The target is a GST N-terminal domain-containing protein from Grimontia sp. AD028: MNKIFKNAGLMPSKTIHTKKGRSMPELNAHNLYHKNYCPFCLKVRAALKMMNLDVALVDVGADREAYQELVTEGGRGMVPCLRIEHDDGTVEWMYESDDIIEYFEENFAK

The starting design is a 66-residue minibinder: QSYEGHVRILRDMIADVEAAMKKNRYDRDMFAEARAGRRHLRDLLRLYEAKVAAARASKGGSPPNQ

Co-folded model of the target and the binder:
């Protein structure tokens, strides 16, 4: 997980915490930015279904404002990307399908 | 989730992708993307089908660490 914050030199959030360092955001504070039928997006969605997690989807292929938000606030127009809204109002943008899957496995899968 | 449950999930997702490919067969970019997504799901499906088969084969003589 430590490498997530070094990828592409992006550090958009003020603070990145391990799951042990703060309260875990509720599942409804998560949004998966995706395109319909993108192969890596389908991989994440399959993993979420296998974990029985119902995560809200944001279709950046159909929603121009969502795509612009992803580019501007996330730093890259690439999907899949997980948007996490923390309790203190900060927003974390997590790229890379394998990292997103591991995040949900570690924090939400029983 | 049992391995059988995972197979069912993947088959359902593949069916959805295939239906979308049919409806949008003249949208070249969408079709090509969905076809690649179907390939990823099919690779996963083959993996879990093998796990189901292995689990069924082991029920008659379970090893300690399965």
């Amino acid at each position: 997980m430590n490498k997530i914050f070094k990828n592409a030199g992006l550090m958009p959030s003020k603070t990145i915490h391990t799951k042990k360092g703060r309260s875990m955001p509720e599942l409804n504070a998560h949004n998966l930015y995706h395109k319909n039928y993108c192969p890596f997006c389908l991989k994440v969605r399959a993993a979420l279904k296998m974990m029985n997690l119902d995560v809200a989807l944001v279709d950046v292929g159909a929603d121009r404002e969502a795509y612009q938000e992803l580019v501007t606030e996330g730093g890259r127009g690439m999907v899949p990307c997980l948007r996490i809204e923390h309790d203190d109002g900060t927003v974390e943008w997590m790229y890379e399908s394998d990292d997103i899957i591991e995040y949900f496995e570690e924090n939400f899968a029983k | 989730q049992s391995y059988e449950g995972h197979v069912r999930i993947l088959r359902d997702m593949i069916a959805d992708v295939e239906a979308a490919m049919k409806k949008n067969r003249y949208d070249r970019d969408m079709f090509a993307e969905a076809r690649a997504g179907r390939r990823h799901l099919r690779d996963l499906l083959r993996l879990y089908e093998a796990k189901v088969a292995a689990a069924r084969a082991s029920k008659g003589g379970s090893p300690p660490n399965q």

Two binder helices lie across a mostly helical patch of the target. At one end is target M50, beside K49 and A46; L42 sits in the middle, and P39 and the loop residues Y37 and C38 lie at the other end. All structures and binding changes here are computed rather than measured. Each variant is made from, and compared with, the running best.

Q: Binder Q1, in a loop, grazes target M50, and L10 on helix 1 rests against it. What does Q1F/L10Y do?

A: It is predicted to weaken binding greatly, and no reliable complex emerges. Two new aromatic rings may crowd M50, though their effects cannot be separated.

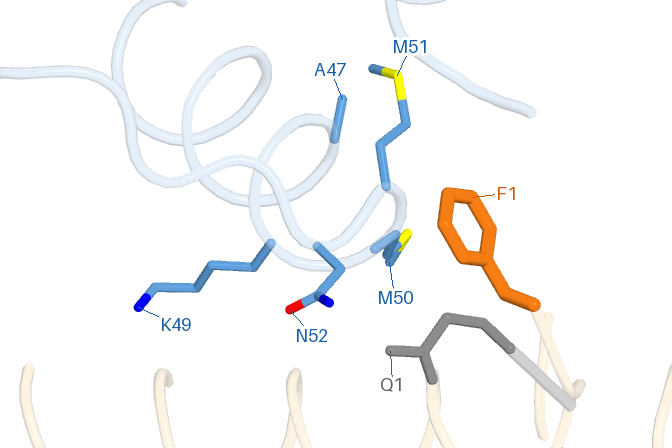
Q1F near target K49, M50 and N52, overlaid on the earlier pose, with the old side chain gray, the new one orange and target residues blue. Dashes in these pictures mark polar contacts in a single prediction; some don't hold up in repeat predictions, and the text doesn't count them.

Q: Binder L10 meets target M50, A34 on helix 2 meets target Y37, and D16 has no lasting partner. How does L10M/D16S/A34L fare?

A: The combination is computed to be highly unfavorable, leaving the binder's placement uncertain. Leucine may be too large for the space alanine fills beside Y37.

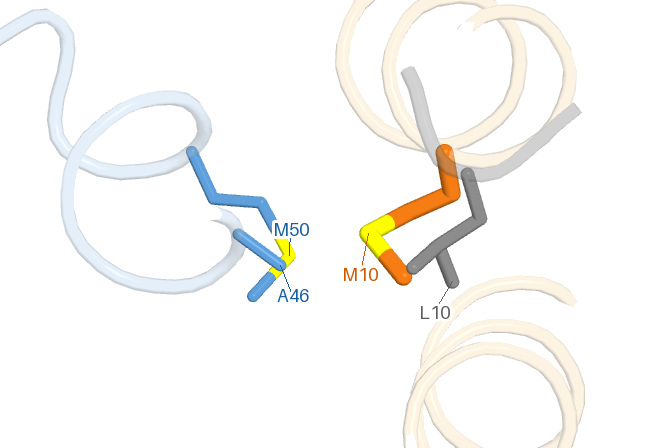
L10M with target A46 and M50.

Q: Binder E33 lies against target Y37 and C38, H40 against target P39, and D16 is free. What comes of D16N/E33V/H40W?

A: Binding is predicted to weaken sharply. Binder N16 brushes Y37, V33 keeps Y37 but loses C38, and W40 trades P39 for target K43. Losing hold of C38 and P39 could explain the drop.

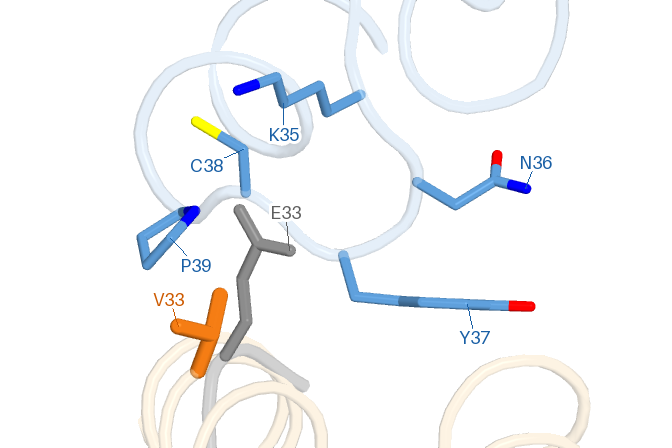
E33V with target Y37, C38 and P39.

Q: Binder I9 touches target K49 and M50, and Y48 on helix 2 also touches M50. What about I9L/Y48W?

A: This pair is computed to be unfavorable. Binder W48 stays on M50, but L9 reaches only K49. Leucine branches farther from the backbone than isoleucine, so it may fit less well here despite its equal size.

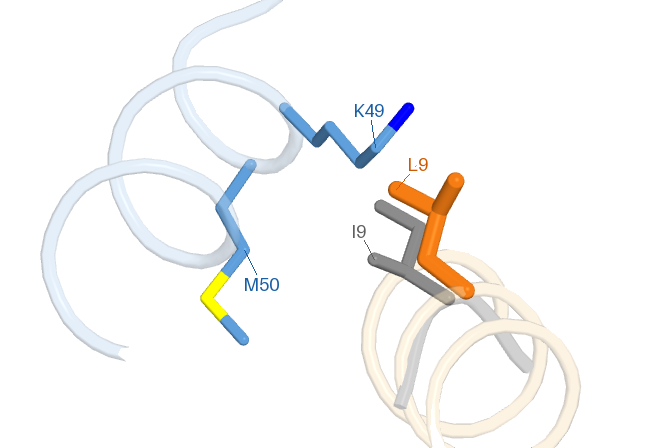
I9L with target K49 and M50.

Q: Binder S2 and N24 make no consistent contact, while Y48 leans on target M50. What is the effect of S2G/N24Y/Y48E?

A: It is predicted to strengthen binding, and all three substitutions enter the running best. Binder G2 stays free, Y24 skims target Y37, E48 only grazes M50, and H6 gains a hydrogen bond to the M50 backbone. Removing the ring at 48 may let that end settle differently, but no single substitution can claim the gain.

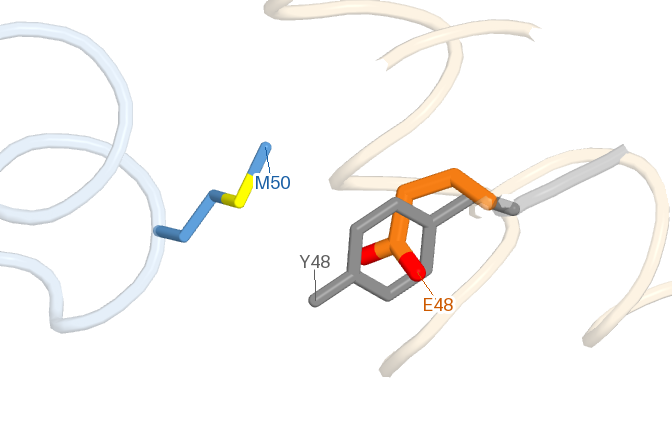
Y48E with target M50.

Q: Binder L10 presses on target M50, which E48 touches lightly. How does L10Y/E48W turn out?

A: A large weakening of binding is predicted, with no dependable binding arrangement. Two bulky rings aimed at one methionine may be more than the space allows.

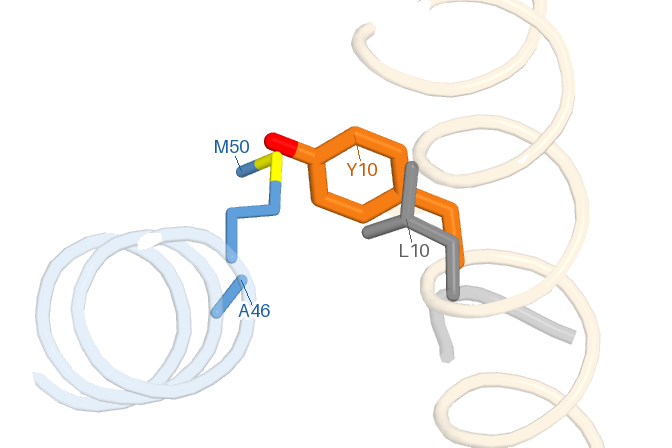
L10Y with target A46 and M50.

Q: In the running best, binder I9 sits against target K49, and E48 skirts target M50. What follows from I9V/E48Q?

A: These modest changes are computed to be strongly unfavorable. Binder V9 keeps K49, while Q48 drifts out of contact. The contacts do not explain so large a loss; the missing methyl group or negative charge may matter.

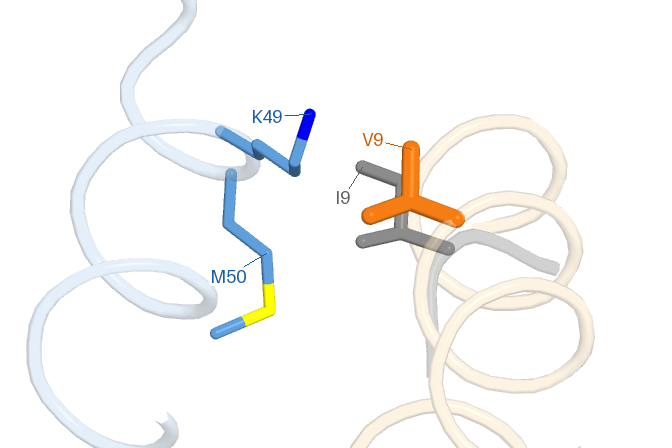
I9V with target K49 and M50.

Q: Binder M13 spans target R45, A46 and K49, V17 meets target L42, and A36 brushes target P39. What does M13Q/V17A/A36V do?

A: It is predicted to weaken binding severely, and the modelled complex is unreliable. Glutamine is more polar than methionine and alanine is smaller than valine, so helix 1 probably loses much of its hydrophobic grip.

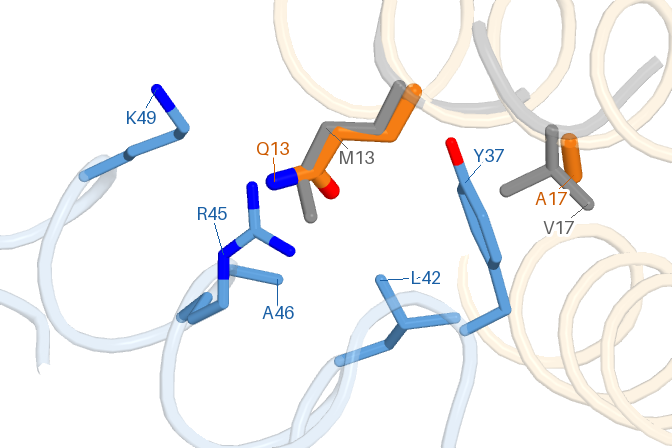
M13Q and V17A on the earlier pose, with target L42, R45, A46 and K49.

Q: Binder L10 contacts target M50, and A36 is at the edge of target P39. How about L10M/A36G?

A: The result is computed to be very unfavorable. Binder M10 shifts from M50 to target A46, G36 remains near P39, and E33 gains a hydrogen bond to the backbone of target C38. That bond may not repay the lost M50 contact, and glycine can also destabilize a helix.

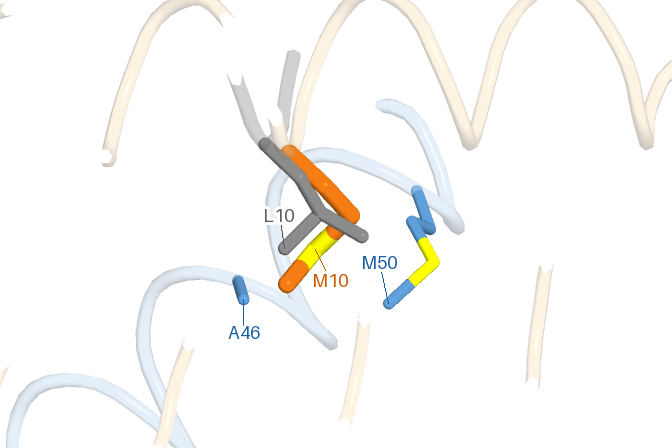
L10M with target A46 and M50.

Q: Binder G37 lies just within reach of target Y37, P39 and L42, and binder L41 rests on L42. What happens with G37V/L41R?

A: Predicted binding weakens greatly, and the binder finds no convincing position. Valine adds bulk where glycine probably permits a close approach, while arginine brings charge to a hydrophobic contact.

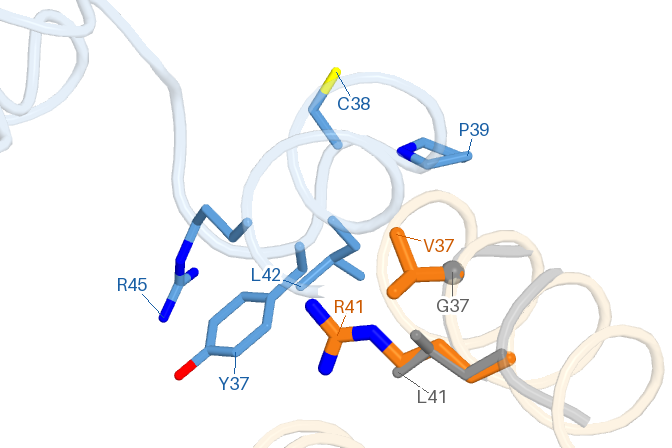
G37V and L41R on the earlier pose, with target Y37, P39, L42 and R45.

Q: Binder L10 sits against target M50, and Y24 skims target Y37. Where does L10V/Y24T lead?

A: It is predicted to weaken binding. Binder T24 settles against Y37, M13 adds target L42 and L44 adds M50, yet V10 hardly reaches M50. Valine may be too short, a cost the added contacts seem not to cover.

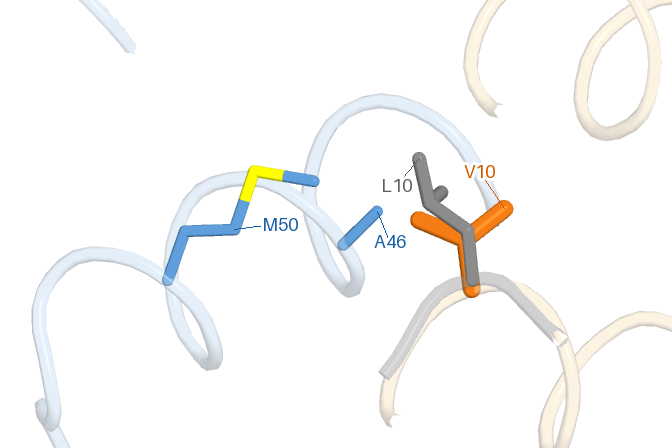
L10V with target A46 and M50.

Q: Binder L10 meets target M50, H40 meets target P39 and K43, and L41 meets target L42. What is the outcome of L10W/H40Y/L41D?

A: The trio is computed to be highly unfavorable and yields no trustworthy structure of the complex. Burying aspartate against L42 is one plausible cost, and fitting two larger rings is another.

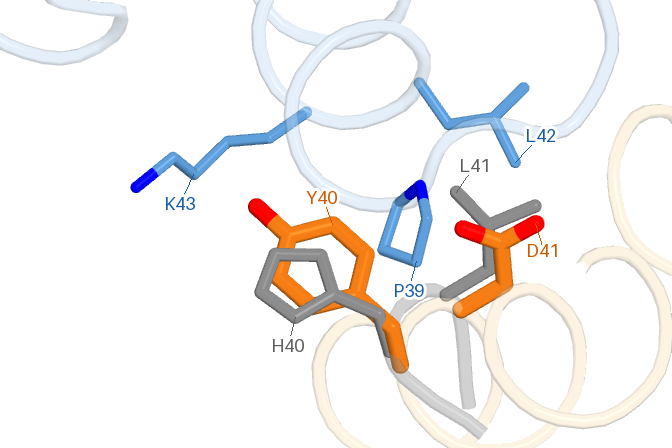
H40Y and L41D on the earlier pose, with target P39, L42 and K43.

Q: Binder Y26, in a loop, has no regular partner, and H40 lies against target P39 and K43. What does Y26K/H40L do?

A: It is predicted to strengthen binding greatly, and both substitutions join the running best. Binder L40 keeps P39 and K43 and adds target F40, while K26 stays clear. Elsewhere, binder Q1 hydrogen-bonds to the backbone of target K49, and M13 reaches target L42. Leucine plausibly suits the nonpolar surface of proline, phenylalanine and the lysine stem, although K26 could contribute indirectly.

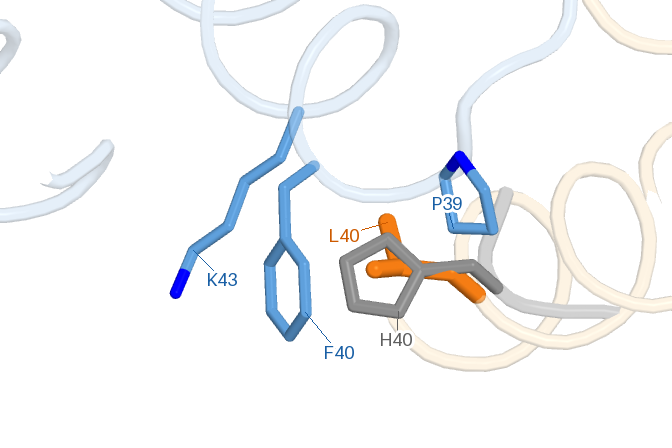
H40L with target P39, F40 and K43.

Q: Binder L10 is in contact with target M50, and A34 with target Y37. How does L10W/A34F fare?

A: Binding is predicted to weaken drastically, with the placement left unresolved. Either ring could obstruct the fit. As with leucine earlier, enlarging position 34 comes alongside a change at 10, so the blame is unclear.

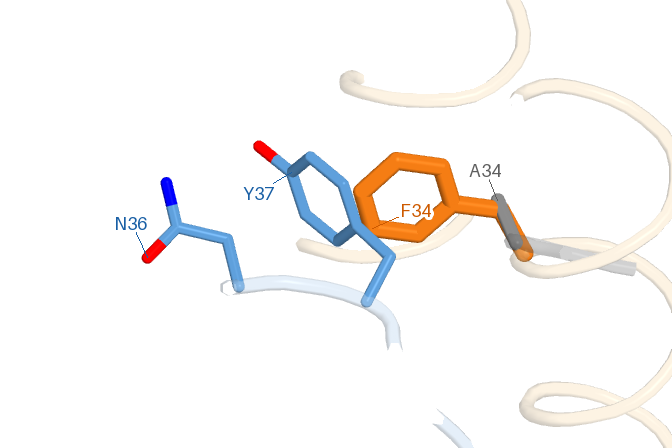
A34F on the earlier pose, with target N36 and Y37.

Q: Binder M13 now covers target L42, R45, A46 and K49, and G37 lightly touches target Y37, P39 and L42. What about M13Q/G37W?

A: This is computed to be strongly unfavorable, and no credible complex forms. If there is little room at binder position 37, tryptophan would push the proteins apart, while glutamine makes a broad contact more polar.

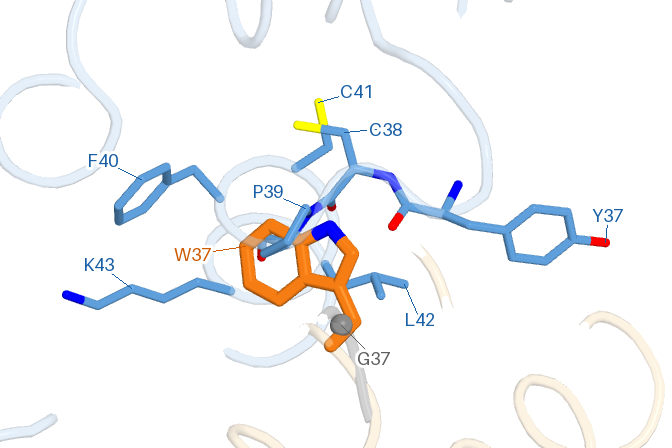
G37W on the earlier pose, with target Y37, P39, F40 and L42.

Q: Binder M13 stretches from target L42 to K49, A36 grazes target P39, and L41 leans on L42. What comes of M13I/A36F/L41Q?

A: A steep weakening of binding is predicted, again without a well-defined arrangement. Isoleucine is hydrophobic but lacks methionine's flexible reach. The added bulk at 36 or polarity at 41 could equally be responsible.

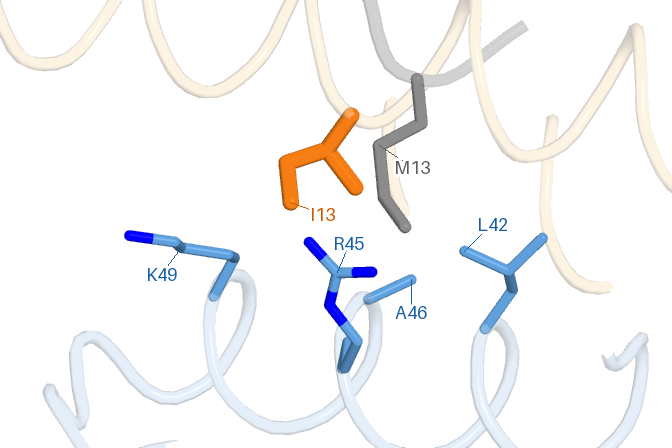
M13I with target L42, R45, A46 and K49.

Q: Binder L10 touches target M50, E33 touches target Y37 and C38, and L44 touches target K43. What is the effect of L10Y/E33D/L44D?

A: It is computed to be unfavorable. Binder Y10 contacts target A46 and M50, so tyrosine can fit in this setting, and D44 forms a salt bridge with K43. However, the shorter D33 loses C38, and binder L41 parts from target L42. The charge pair seems not to offset the lost packing.

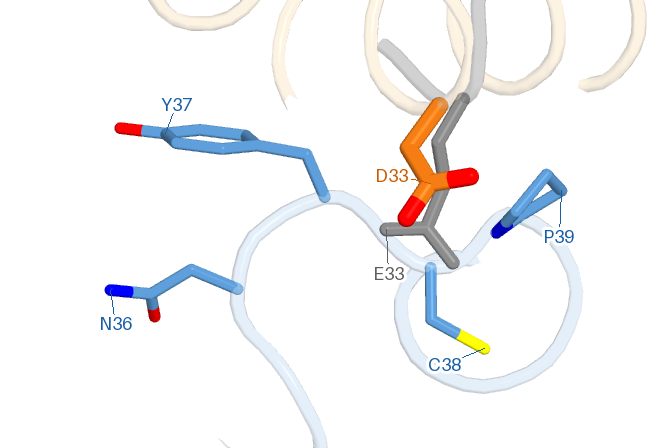
E33D with target Y37, C38 and P39.

Q: Binder V17 rests on target L42, A20 on target Y37, and L40 on target P39, F40 and K43. How does V17I/A20P/L40V turn out?

A: It is predicted to weaken binding. Binder I17 adds Y37 and P20 keeps it, but V40 retains only K43, and M13 loses L42. Valine probably cannot span the patch that leucine covers, and proline may distort helix 1.

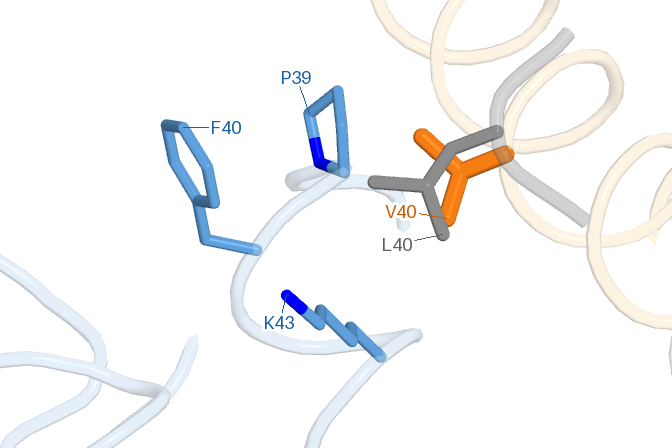
L40V with target P39, F40 and K43.

The best design overall carries S2G/N24Y/Y26K/H40L/Y48E and is predicted to bind far more strongly than the start, with a confidently modelled interface: QGYEGHVRILRDMIADVEAAMKKYRKDRDMFAEARAGRRLLRDLLRLEEAKVAAARASKGGSPPNQ

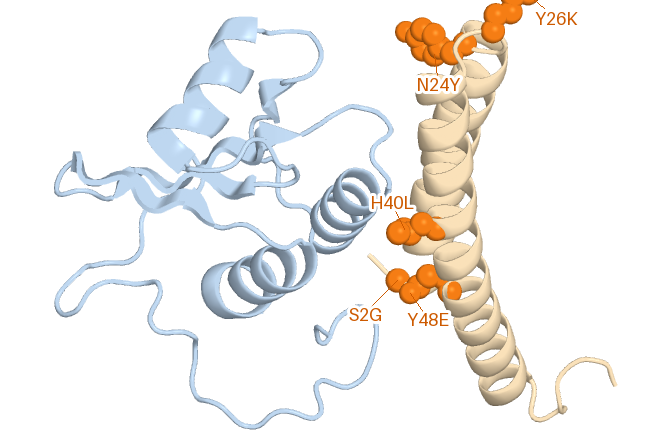
The final complex, with the target pale blue, the binder pale orange and side chains that differ from the start as orange spheres.

The predictions favor a largely hydrophobic face of medium-sized side chains, though substitutions always come in groups, so each preference is an inference. On binder helix 1, H6, I9 and L10 gather around target M50, flexible M13 spans target L42 to K49, and V17 covers L42. Every variant replacing leucine at 10 or methionine at 13 is computed to be unfavorable.

On binder helix 2, the predictions favor leucine at 40 for target P39, F40 and K43, and at 41 and 44 for target L42 and K43. Target Y37 is met by binder A20, M30, A34 and E33, whose length also reaches target C38. At the rim, glutamate is favored at binder position 48, and binder Q1 offers a hydrogen bond to the backbone of target K49.

The changes to avoid are bulk at binder positions 34 and 37, polar or charged groups at 13 and 41, shorter side chains at 10, 33 and 40, and trading hydrophobic packing for a salt bridge.